The target is Interleukin-6 receptor subunit beta-like.

Target sequence: MLKLQFWLVQALVIFLTAESLGELLEPCGYISPESPVVQRGSNFTAVCVLKEKCMDYFHVNASYIVWKTNHFAVPKEQYAIVNRTASSVTFTNVGSLNVQLTCNILTYGQIEQNVYGINILSG

Starting antibody Fv, numbered sequentially along each chain: VH: EVKLVESGGGLVQPGGSLRLACATSGFTFSDYNMSWVRQPPGKALEWLGFILRELYHGTTEYSASVKGRFTISRDNSQSSLYLQMNTLRAEDSATYYCARGAKDILGLLEYWGQGTLVTVSA VL: DIVMTQSPSSLAVSAGEKVTMNCKSSQSLLNEDSGLNSLAWYQQKPGQSPKLLIYWASTRHSGVPDRFTGSGSGTDFALTISSVQAEDLAVYYCKQYMKQLTFGGGTKLEIK

The predicted pose of the binder on its target:
Amino acid sequence: MLKLQFWLVQALVIFLTAESLGELLEPCGYISPESPVVQRGSNFTAVCVLKEKCMDYFHVNASYIVWKTNHFAVPKEQYAIVNRTASSVTFTNVGSLNVQLTCNILTYGQIEQNVYGINILSG
Amino acid sequence: EVKLVESGGGLVQPGGSLRLACATSGFTFSDYNMSWVRQPPGKALEWLGFILRELYHGTTEYSASVKGRFTISRDNSQSSLYLQMNTLRAEDSATYYCARGAKDILGLLEYWGQGTLVTVSA
Amino acid sequence: DIVMTQSPSSLAVSAGEKVTMNCKSSQSLLNEDSGLNSLAWYQQKPGQSPKLLIYWASTRHSGVPDRFTGSGSGTDFALTISSVQAEDLAVYYCKQYMKQLTFGGGTKLEIK
């Protein structure tokens, strides 16, 4: 009982800090295309573009991006640094899956941060 | 047991070059960011740069004091980190350490080698 | 660059005494997203390489004795050793990792 009350208080404190960080919860970038529908057997490329504000805040650039599908890192051979603000990921011979594709960045003094996420529909 | 062993230090003339190596064992090398740090005799520690783990394509970053002169590289198949030092100056004289970054915290240097001494003098 | 300033530059105490050393940063080390301070403390014993003691300003690294306590937030930080032991003879460095890493000048602790 008392431990549960402490946990709820700690959760509330964390929740309140998230609210104070609400101005910083805007997406740090975007993925293009945002709502892709990809034919089976085709190739698909997405681009994650970081906002300057986020790069300045986290002191990073597109070289710090990792791509994930359903929370698992995409092999590094499938993605490349396009320029200082952008990374691309390419999927070849796409199968049938609804997958969540996310763009994430490694940041100074923190764990990896989610930048943006999209759902890929193949069919 | 996490182990890091630097080698390749020695006496070199100004304007010269030297290549340091850091042999590692006791962990999956390709999963960790690696840094080089130096310490001139009797002085404070100075971070020189890092090379990110394989997932981030070995992205490098350097301090202003060595950018353009020093190059960090890694060989994941040999579990080894390298520091190529060119255009050496007297102020580069120091003990050079390699350090393993914490897996989930960029910039936290968790384990250190014993260091290798570089002396730059005529 | 974030400049890290440590004080005092050196101090000497008897075994069993409490000591506090300070570290000040030229910019805030508080990460607004996490509420965590990107500040670490390192111990360097004579003739040895540095060893991580504290990170996130107050979290002890594995194997660090309870007598070491980190505190502070923003720009002002402290390392406290509640009962100094002979083996604590070392230079202590603070280091920020809010961006490109910088170390303080160190505080040398001597045991009388």

All structures and binding outcomes here are computed predictions rather than measurements.

## Variant 1

Changing heavy-chain phenylalanine 50 to glutamine, heavy-chain leucine 106 to glycine and light-chain methionine 98 to glutamate is predicted to destabilize the complex severely. In the starting design, both heavy-chain residues rest against target Tyr64 and Tyr108, while light-chain Met98 only brushes the surface. The variant has no reliable pose to inspect. Lost hydrophobic cover for those tyrosines is a plausible cause, and the starting sequence remains the working design.

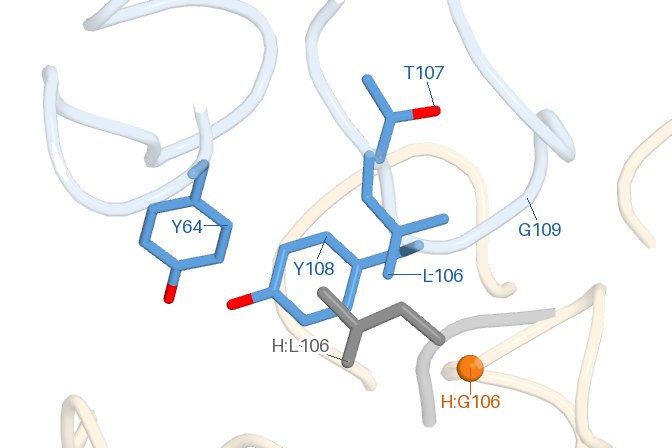
Heavy-chain leucine 106 to glycine, with the old residue gray, the new orange, and target residues including Tyr64 and Tyr108 blue. The close-ups each come from a single predicted structure, whose polar contacts are dashed; the text counts only contacts that most of the models share.

## Variant 2

Light-chain serine 34 to glutamine is predicted to leave binding essentially unchanged. Serine at this CDR-L1 position just reaches target Gln110, and the longer glutamine settles against it. That extra contact apparently adds little, and the substitution is not kept.

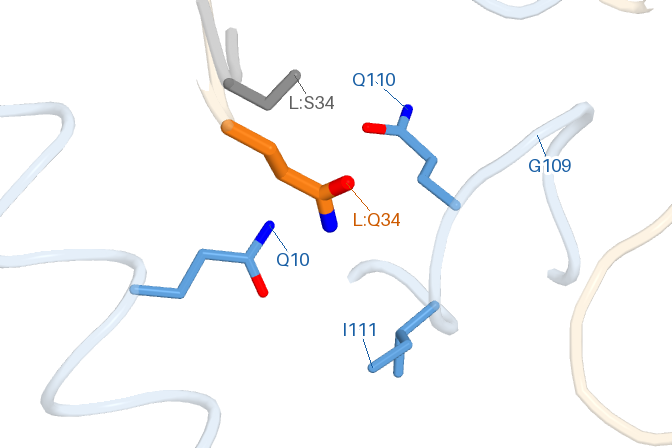
Light-chain serine 34 to glutamine, beside target Gln110 and Ile111.

## Variant 3

With light-chain aspartate 33 to tryptophan and tryptophan 56 to serine, predicted stability stays about level. The new CDR-L1 ring lies against target Leu24, Phe58 and Gln113, where aspartate offers little contact, but CDR-L2 loses its hold on target Gly109. Gain and loss may cancel, or both may be small. Neither substitution is retained.

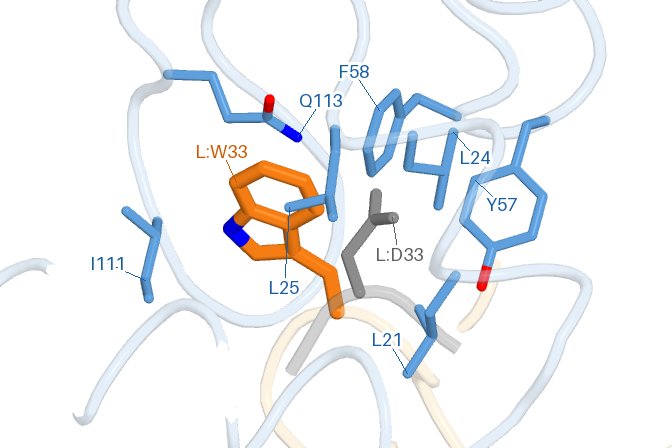
Light-chain aspartate 33 to tryptophan, with target Leu24, Phe58 and Gln113.

## Variant 4

Heavy-chain leucine 55 to alanine and tyrosine 56 to phenylalanine, plus light-chain leucine 101 to tyrosine, are predicted to weaken binding sharply. In the working design, these CDR-H2 residues cover a largely hydrophobic patch around target Val66, and the tyrosine hydrogen-bonds to target Glu112. Alanine would shrink that cover and phenylalanine lacks the hydroxyl, though the variant's placement is too uncertain to confirm either cause.

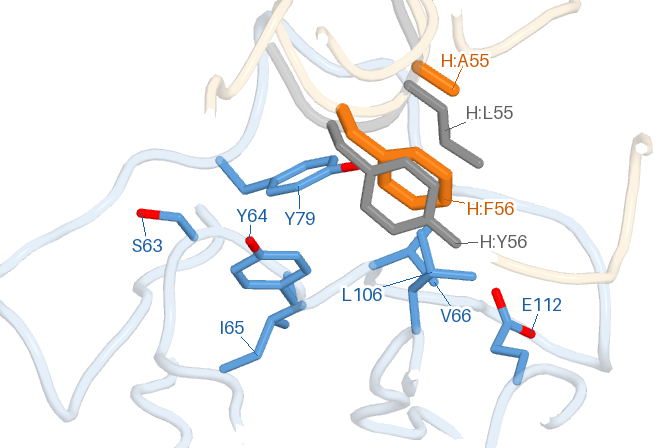
Heavy-chain leucine 55 to alanine and tyrosine 56 to phenylalanine, overlaid on the earlier pose near target Tyr64, Val66 and Glu112.

## Variant 5

This variant combines heavy-chain leucine 52 to lysine, heavy-chain aspartate 104 to glutamate and light-chain serine 34 to aspartate, and is predicted to destabilize the complex greatly. Of the original residues, only heavy-chain Leu52 is closely engaged, against target Tyr64 and Leu106. No dependable pose emerges, but putting a charge into that hydrophobic contact is the likeliest problem.

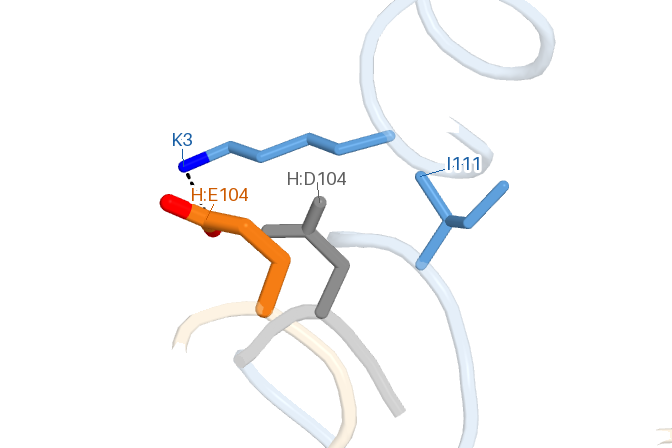
Heavy-chain aspartate 104 to glutamate, with target Lys3 and Ile111.

## Variant 6

In the heavy chain, leucine 52 to asparagine, isoleucine 105 to methionine and leucine 106 to glutamate are together predicted to weaken binding drastically. Both leucines normally meet target Tyr64 and Leu106. Polar replacements would have to shed water to sit there, which may explain the result, although their contacts cannot be modelled with confidence.

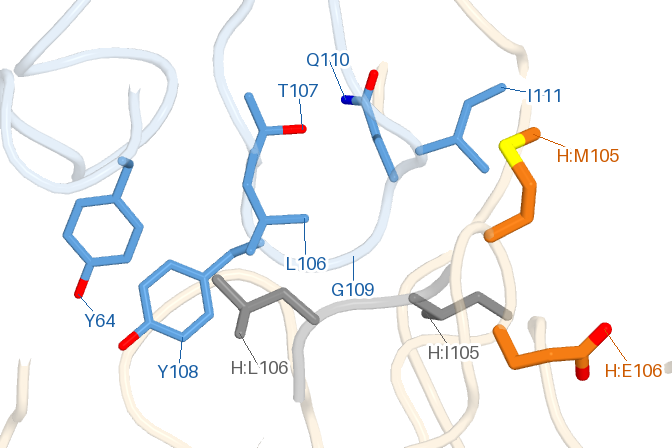
Heavy-chain isoleucine 105 to methionine and leucine 106 to glutamate, overlaid on the earlier pose near target Tyr64, Tyr108 and Gly109.

## Variant 7

Light-chain glutamate 32 to arginine and leucine 36 to arginine are predicted to strengthen binding, and both enter the working design. Direct contacts explain little: light-chain position 32 goes from grazing target Leu21 and Tyr57 to grazing Glu23 and Tyr57, and position 36 has no consistent partner either way. A positive charge near acidic target Glu23 may help.

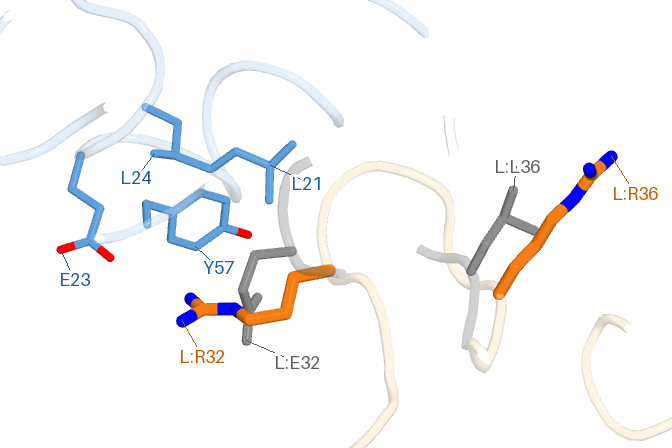
Light-chain glutamate 32 to arginine and leucine 36 to arginine, with target Glu23 and Tyr57.

## Variant 8

Heavy-chain aspartate 104 to arginine, with light-chain aspartate 33 to serine and leucine 101 to phenylalanine, is predicted to stabilize the complex. All three carry forward.

Heavy-chain position 104 trades contact with target Ile111 for a salt bridge and backbone hydrogen bond to Glu112, despite approaching the target's positive Lys68. Light-chain position 33 switches its hydrogen bond from target Gln113 to Gln110, and light-chain Phe101 keeps the contact with target Tyr108. Other hydrogen bonds form and break nearby, so the salt bridge is only one candidate for the gain.

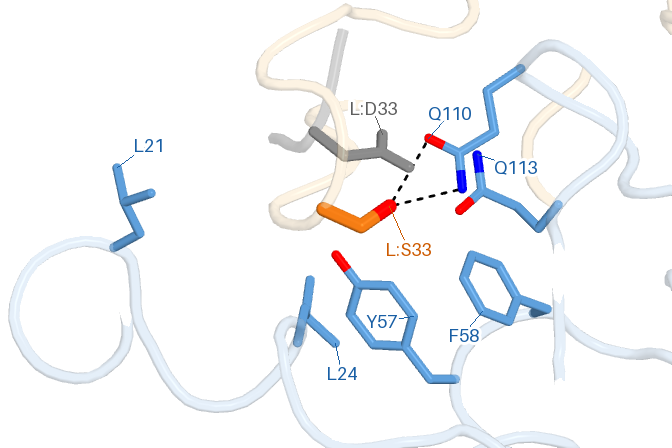
Light-chain aspartate 33 to serine, with target Phe58, Gln110 and Gln113.

## Variant 9

Substituting heavy-chain asparagine 33 to serine and arginine 53 to lysine is predicted to weaken binding. The asparagine only skims target Leu106, and neither the arginine nor either replacement engages the target consistently. The contacts leave this result unexplained; these residues may support the shape of the binding loops.

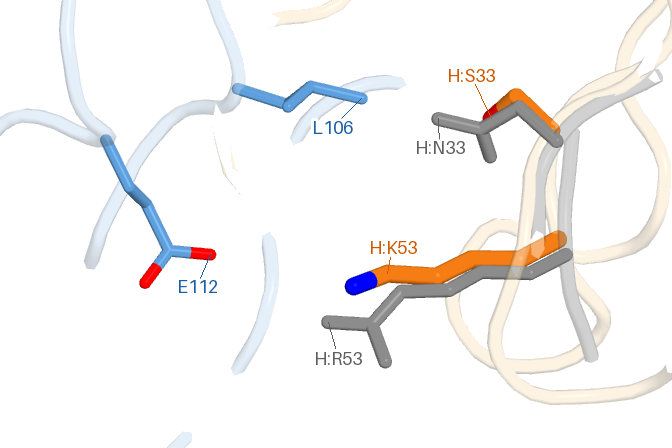
Heavy-chain asparagine 33 to serine and arginine 53 to lysine, with target Leu106 and Glu112.

## Variant 10

On its own, light-chain tyrosine 97 to asparagine is predicted to strengthen binding, and it joins the working design. Packing against target Gly109 gives way to a hydrogen bond between the backbones, suggesting that the smaller residue lets CDR-L3 fit this loop better. Heavy-chain Glu54 also gains a salt bridge to target Lys76, while heavy-chain Gly107 loses its backbone bond to target Tyr108.

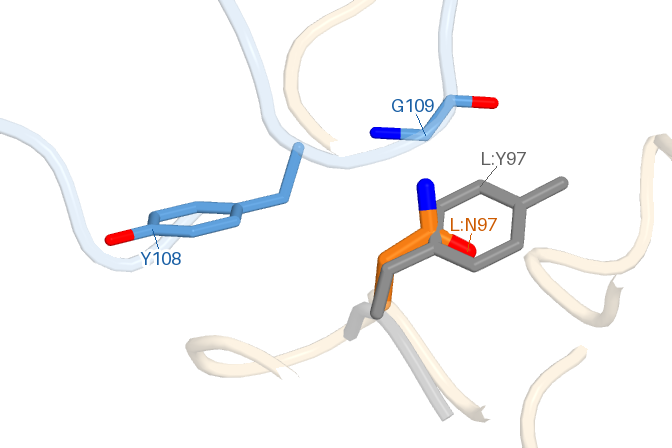
Light-chain tyrosine 97 to asparagine, beside target Tyr108 and Gly109.

## Variant 11

Heavy-chain tyrosine 56 to arginine, isoleucine 105 to leucine and leucine 106 to isoleucine are predicted to destabilize the complex severely. The tyrosine ordinarily lies across target Tyr64, Ile65, Val66 and Leu106, an unpromising home for a charge. The other substitutions alter side-chain branching against the target loop around Gly109. With no trustworthy pose, either explanation remains possible.

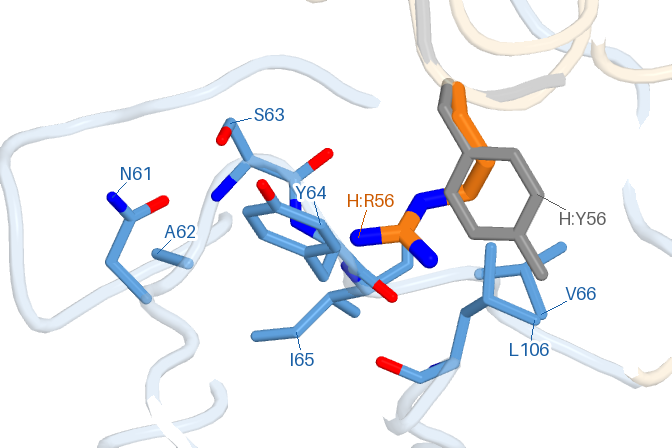
Heavy-chain tyrosine 56 to arginine, overlaid on the earlier pose near target Tyr64, Ile65 and Val66.

## Variant 12

Pairing heavy-chain leucine 106 to glutamine with light-chain arginine 32 to tyrosine is predicted to weaken binding greatly. The leucine nestles among target Tyr64, Leu106 and Tyr108, whereas the arginine bonds to target Tyr57 through its backbone, which tyrosine could also do. That points toward the polar glutamine, although the variant's own contacts are unresolved.

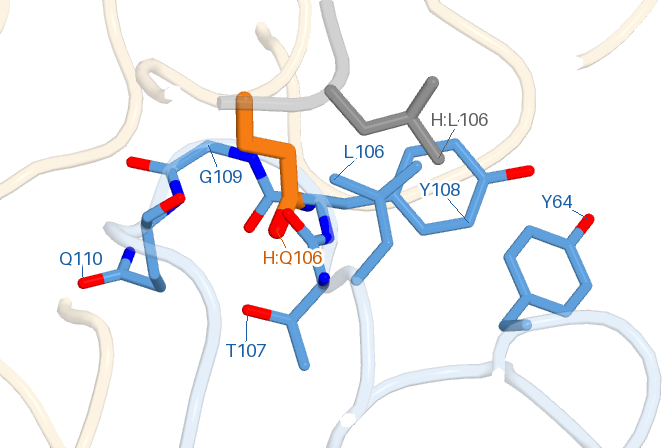
Heavy-chain leucine 106 to glutamine, overlaid on the earlier pose near target Tyr64, Leu106 and Tyr108.

## Variant 13

Heavy-chain leucine 52 to valine is predicted to destabilize the complex sharply. Valine is still hydrophobic but is a carbon shorter, so it loses target Tyr64 and scarcely reaches target Leu106. The bond from light-chain Arg32 to target Tyr57 also disappears. Because the substitution stands alone, it is good evidence that reach and shape matter here.

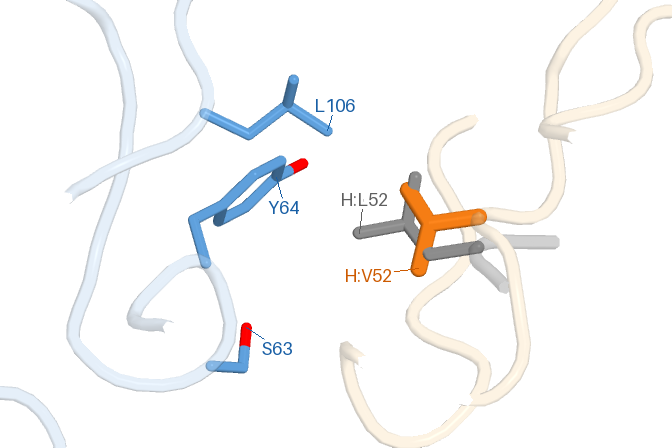
Heavy-chain leucine 52 to valine, with target Ser63, Tyr64 and Leu106.

## Variant 14

Changing light-chain serine 33 to lysine is predicted to weaken binding severely. Serine sits at the fringe of target Tyr57 and Phe58, while lysine presses against both and hydrogen-bonds to the backbone of target Leu24. These added contacts do not explain the drop. Elsewhere, heavy-chain Glu54 loses its salt bridge to target Lys76, so accommodating lysine may disturb the wider interface.

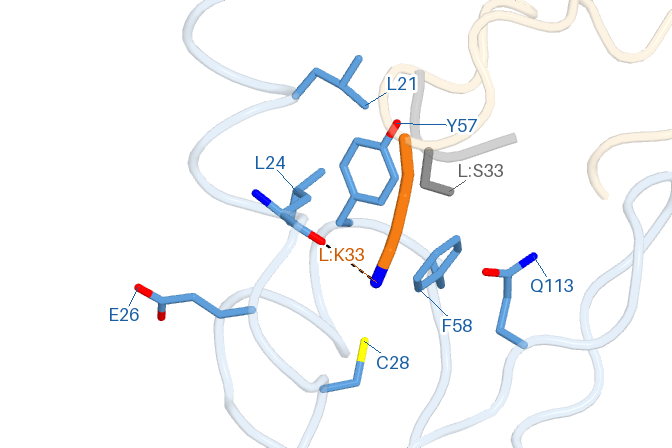
Light-chain serine 33 to lysine, with target Leu24, Tyr57 and Phe58.

## Variant 15

Together, light-chain serine 34 to glutamine and methionine 98 to arginine are predicted to stabilize the complex, and the working design takes both. Where serine hydrogen-bonds to target Gln110, glutamine bonds to Gln110, Gln113 and the Ile111 backbone. Arginine replaces methionine's glancing contacts with a hydrogen bond to the backbone of target Tyr57. The same glutamine is neutral in variant 2, so the gain may come from the arginine, the pairing or the remodelled surroundings.

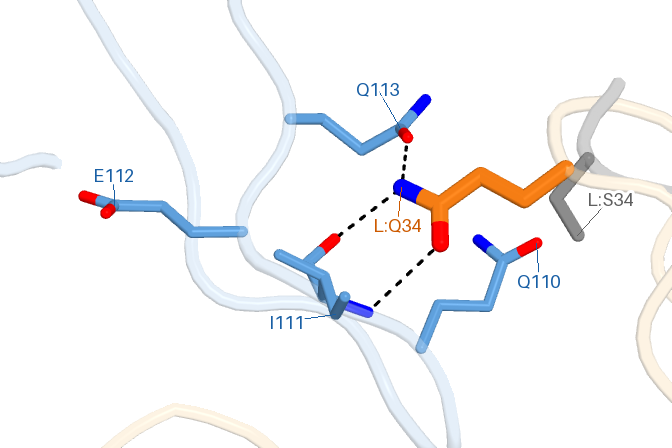
Light-chain serine 34 to glutamine, with target Gln110, Ile111 and Gln113.

## Variant 16

Heavy-chain phenylalanine 50 to leucine and leucine 106 to valine, alongside light-chain arginine 32 to tyrosine, are predicted to weaken binding. Both smaller heavy-chain residues keep target Tyr108 but lose target Tyr64, and the light-chain tyrosine cannot preserve arginine's salt bridge to target Glu23. Thinner packing and the missing charge pair could each contribute.

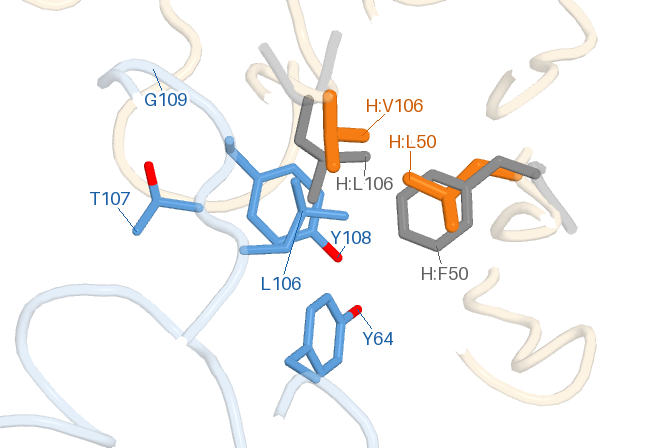
Heavy-chain phenylalanine 50 to leucine and leucine 106 to valine, with target Tyr64 and Tyr108.

## Variant 17

The combination of heavy-chain threonine 59 to methionine, heavy-chain isoleucine 105 to alanine and light-chain tryptophan 56 to leucine is predicted to destabilize the complex greatly. Methionine gives up threonine's hydrogen bond to the target Ser63 backbone, and the two smaller residues retain only faint contact around target Gln110. The pose shifts and CDR-H2 loses interactions with target Val66, Lys76 and Tyr79, suggesting widespread damage.

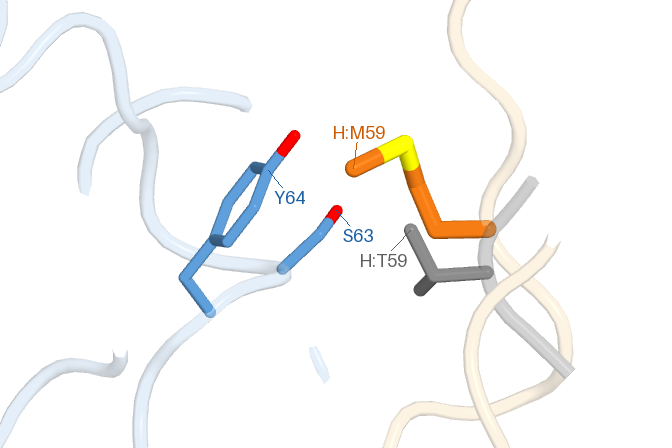
Heavy-chain threonine 59 to methionine, beside target Ser63 and Tyr64.

## The resulting design

The best design is variant 15, which accumulates the substitutions of variants 7, 8, 10 and 15 and is predicted to strengthen binding greatly over the start.

Final sequence: VH: EVKLVESGGGLVQPGGSLRLACATSGFTFSDYNMSWVRQPPGKALEWLGFILRELYHGTTEYSASVKGRFTISRDNSQSSLYLQMNTLRAEDSATYYCARGAKRILGLLEYWGQGTLVTVSA VL: DIVMTQSPSSLAVSAGEKVTMNCKSSQSLLNRSQGRNSLAWYQQKPGQSPKLLIYWASTRHSGVPDRFTGSGSGTDFALTISSVQAEDLAVYYCKQNRKQFTFGGGTKLEIK

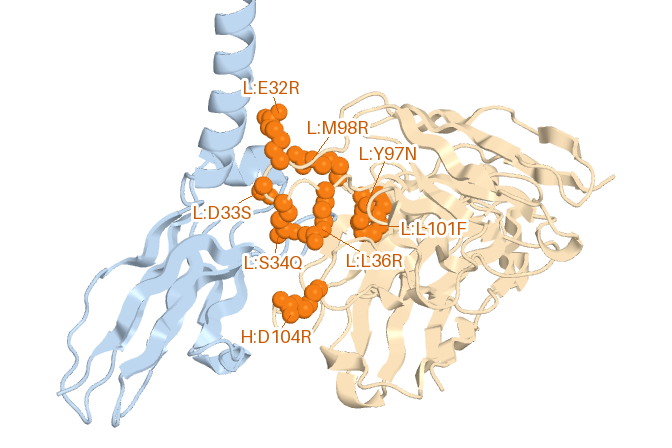
The final complex, with the target pale blue, the binder pale orange and side chains that differ from the start as orange spheres.

The predictions favor a hydrophobic heavy-chain core over target Tyr64, Val66, Leu106 and Tyr108, with aromatic residues at heavy-chain positions 50 and 56 and leucines at 52, 55 and 106. Only position 52 is tested alone, but every variant replacing heavy-chain Leu106 also fares worse. Around this core, the favored design keeps heavy-chain Glu54 for target Lys76, Thr59 for the target Ser63 backbone and Ile105 against target Gly109.

The predicted gains mostly involve polar residues at the edges. Light-chain Asn97 beside target Gly109 has the cleanest support. Arginines at heavy-chain 104 and light-chain 32, 36 and 98, neutral hydrogen-bonding residues at light-chain 33 and 34, and light-chain Phe101 are supported only in combinations.

The predictions argue against shortening the core side chains, putting charged or polar replacements among them, or placing lysine at light-chain 33, where extra local contact comes with a much poorer modelled complex.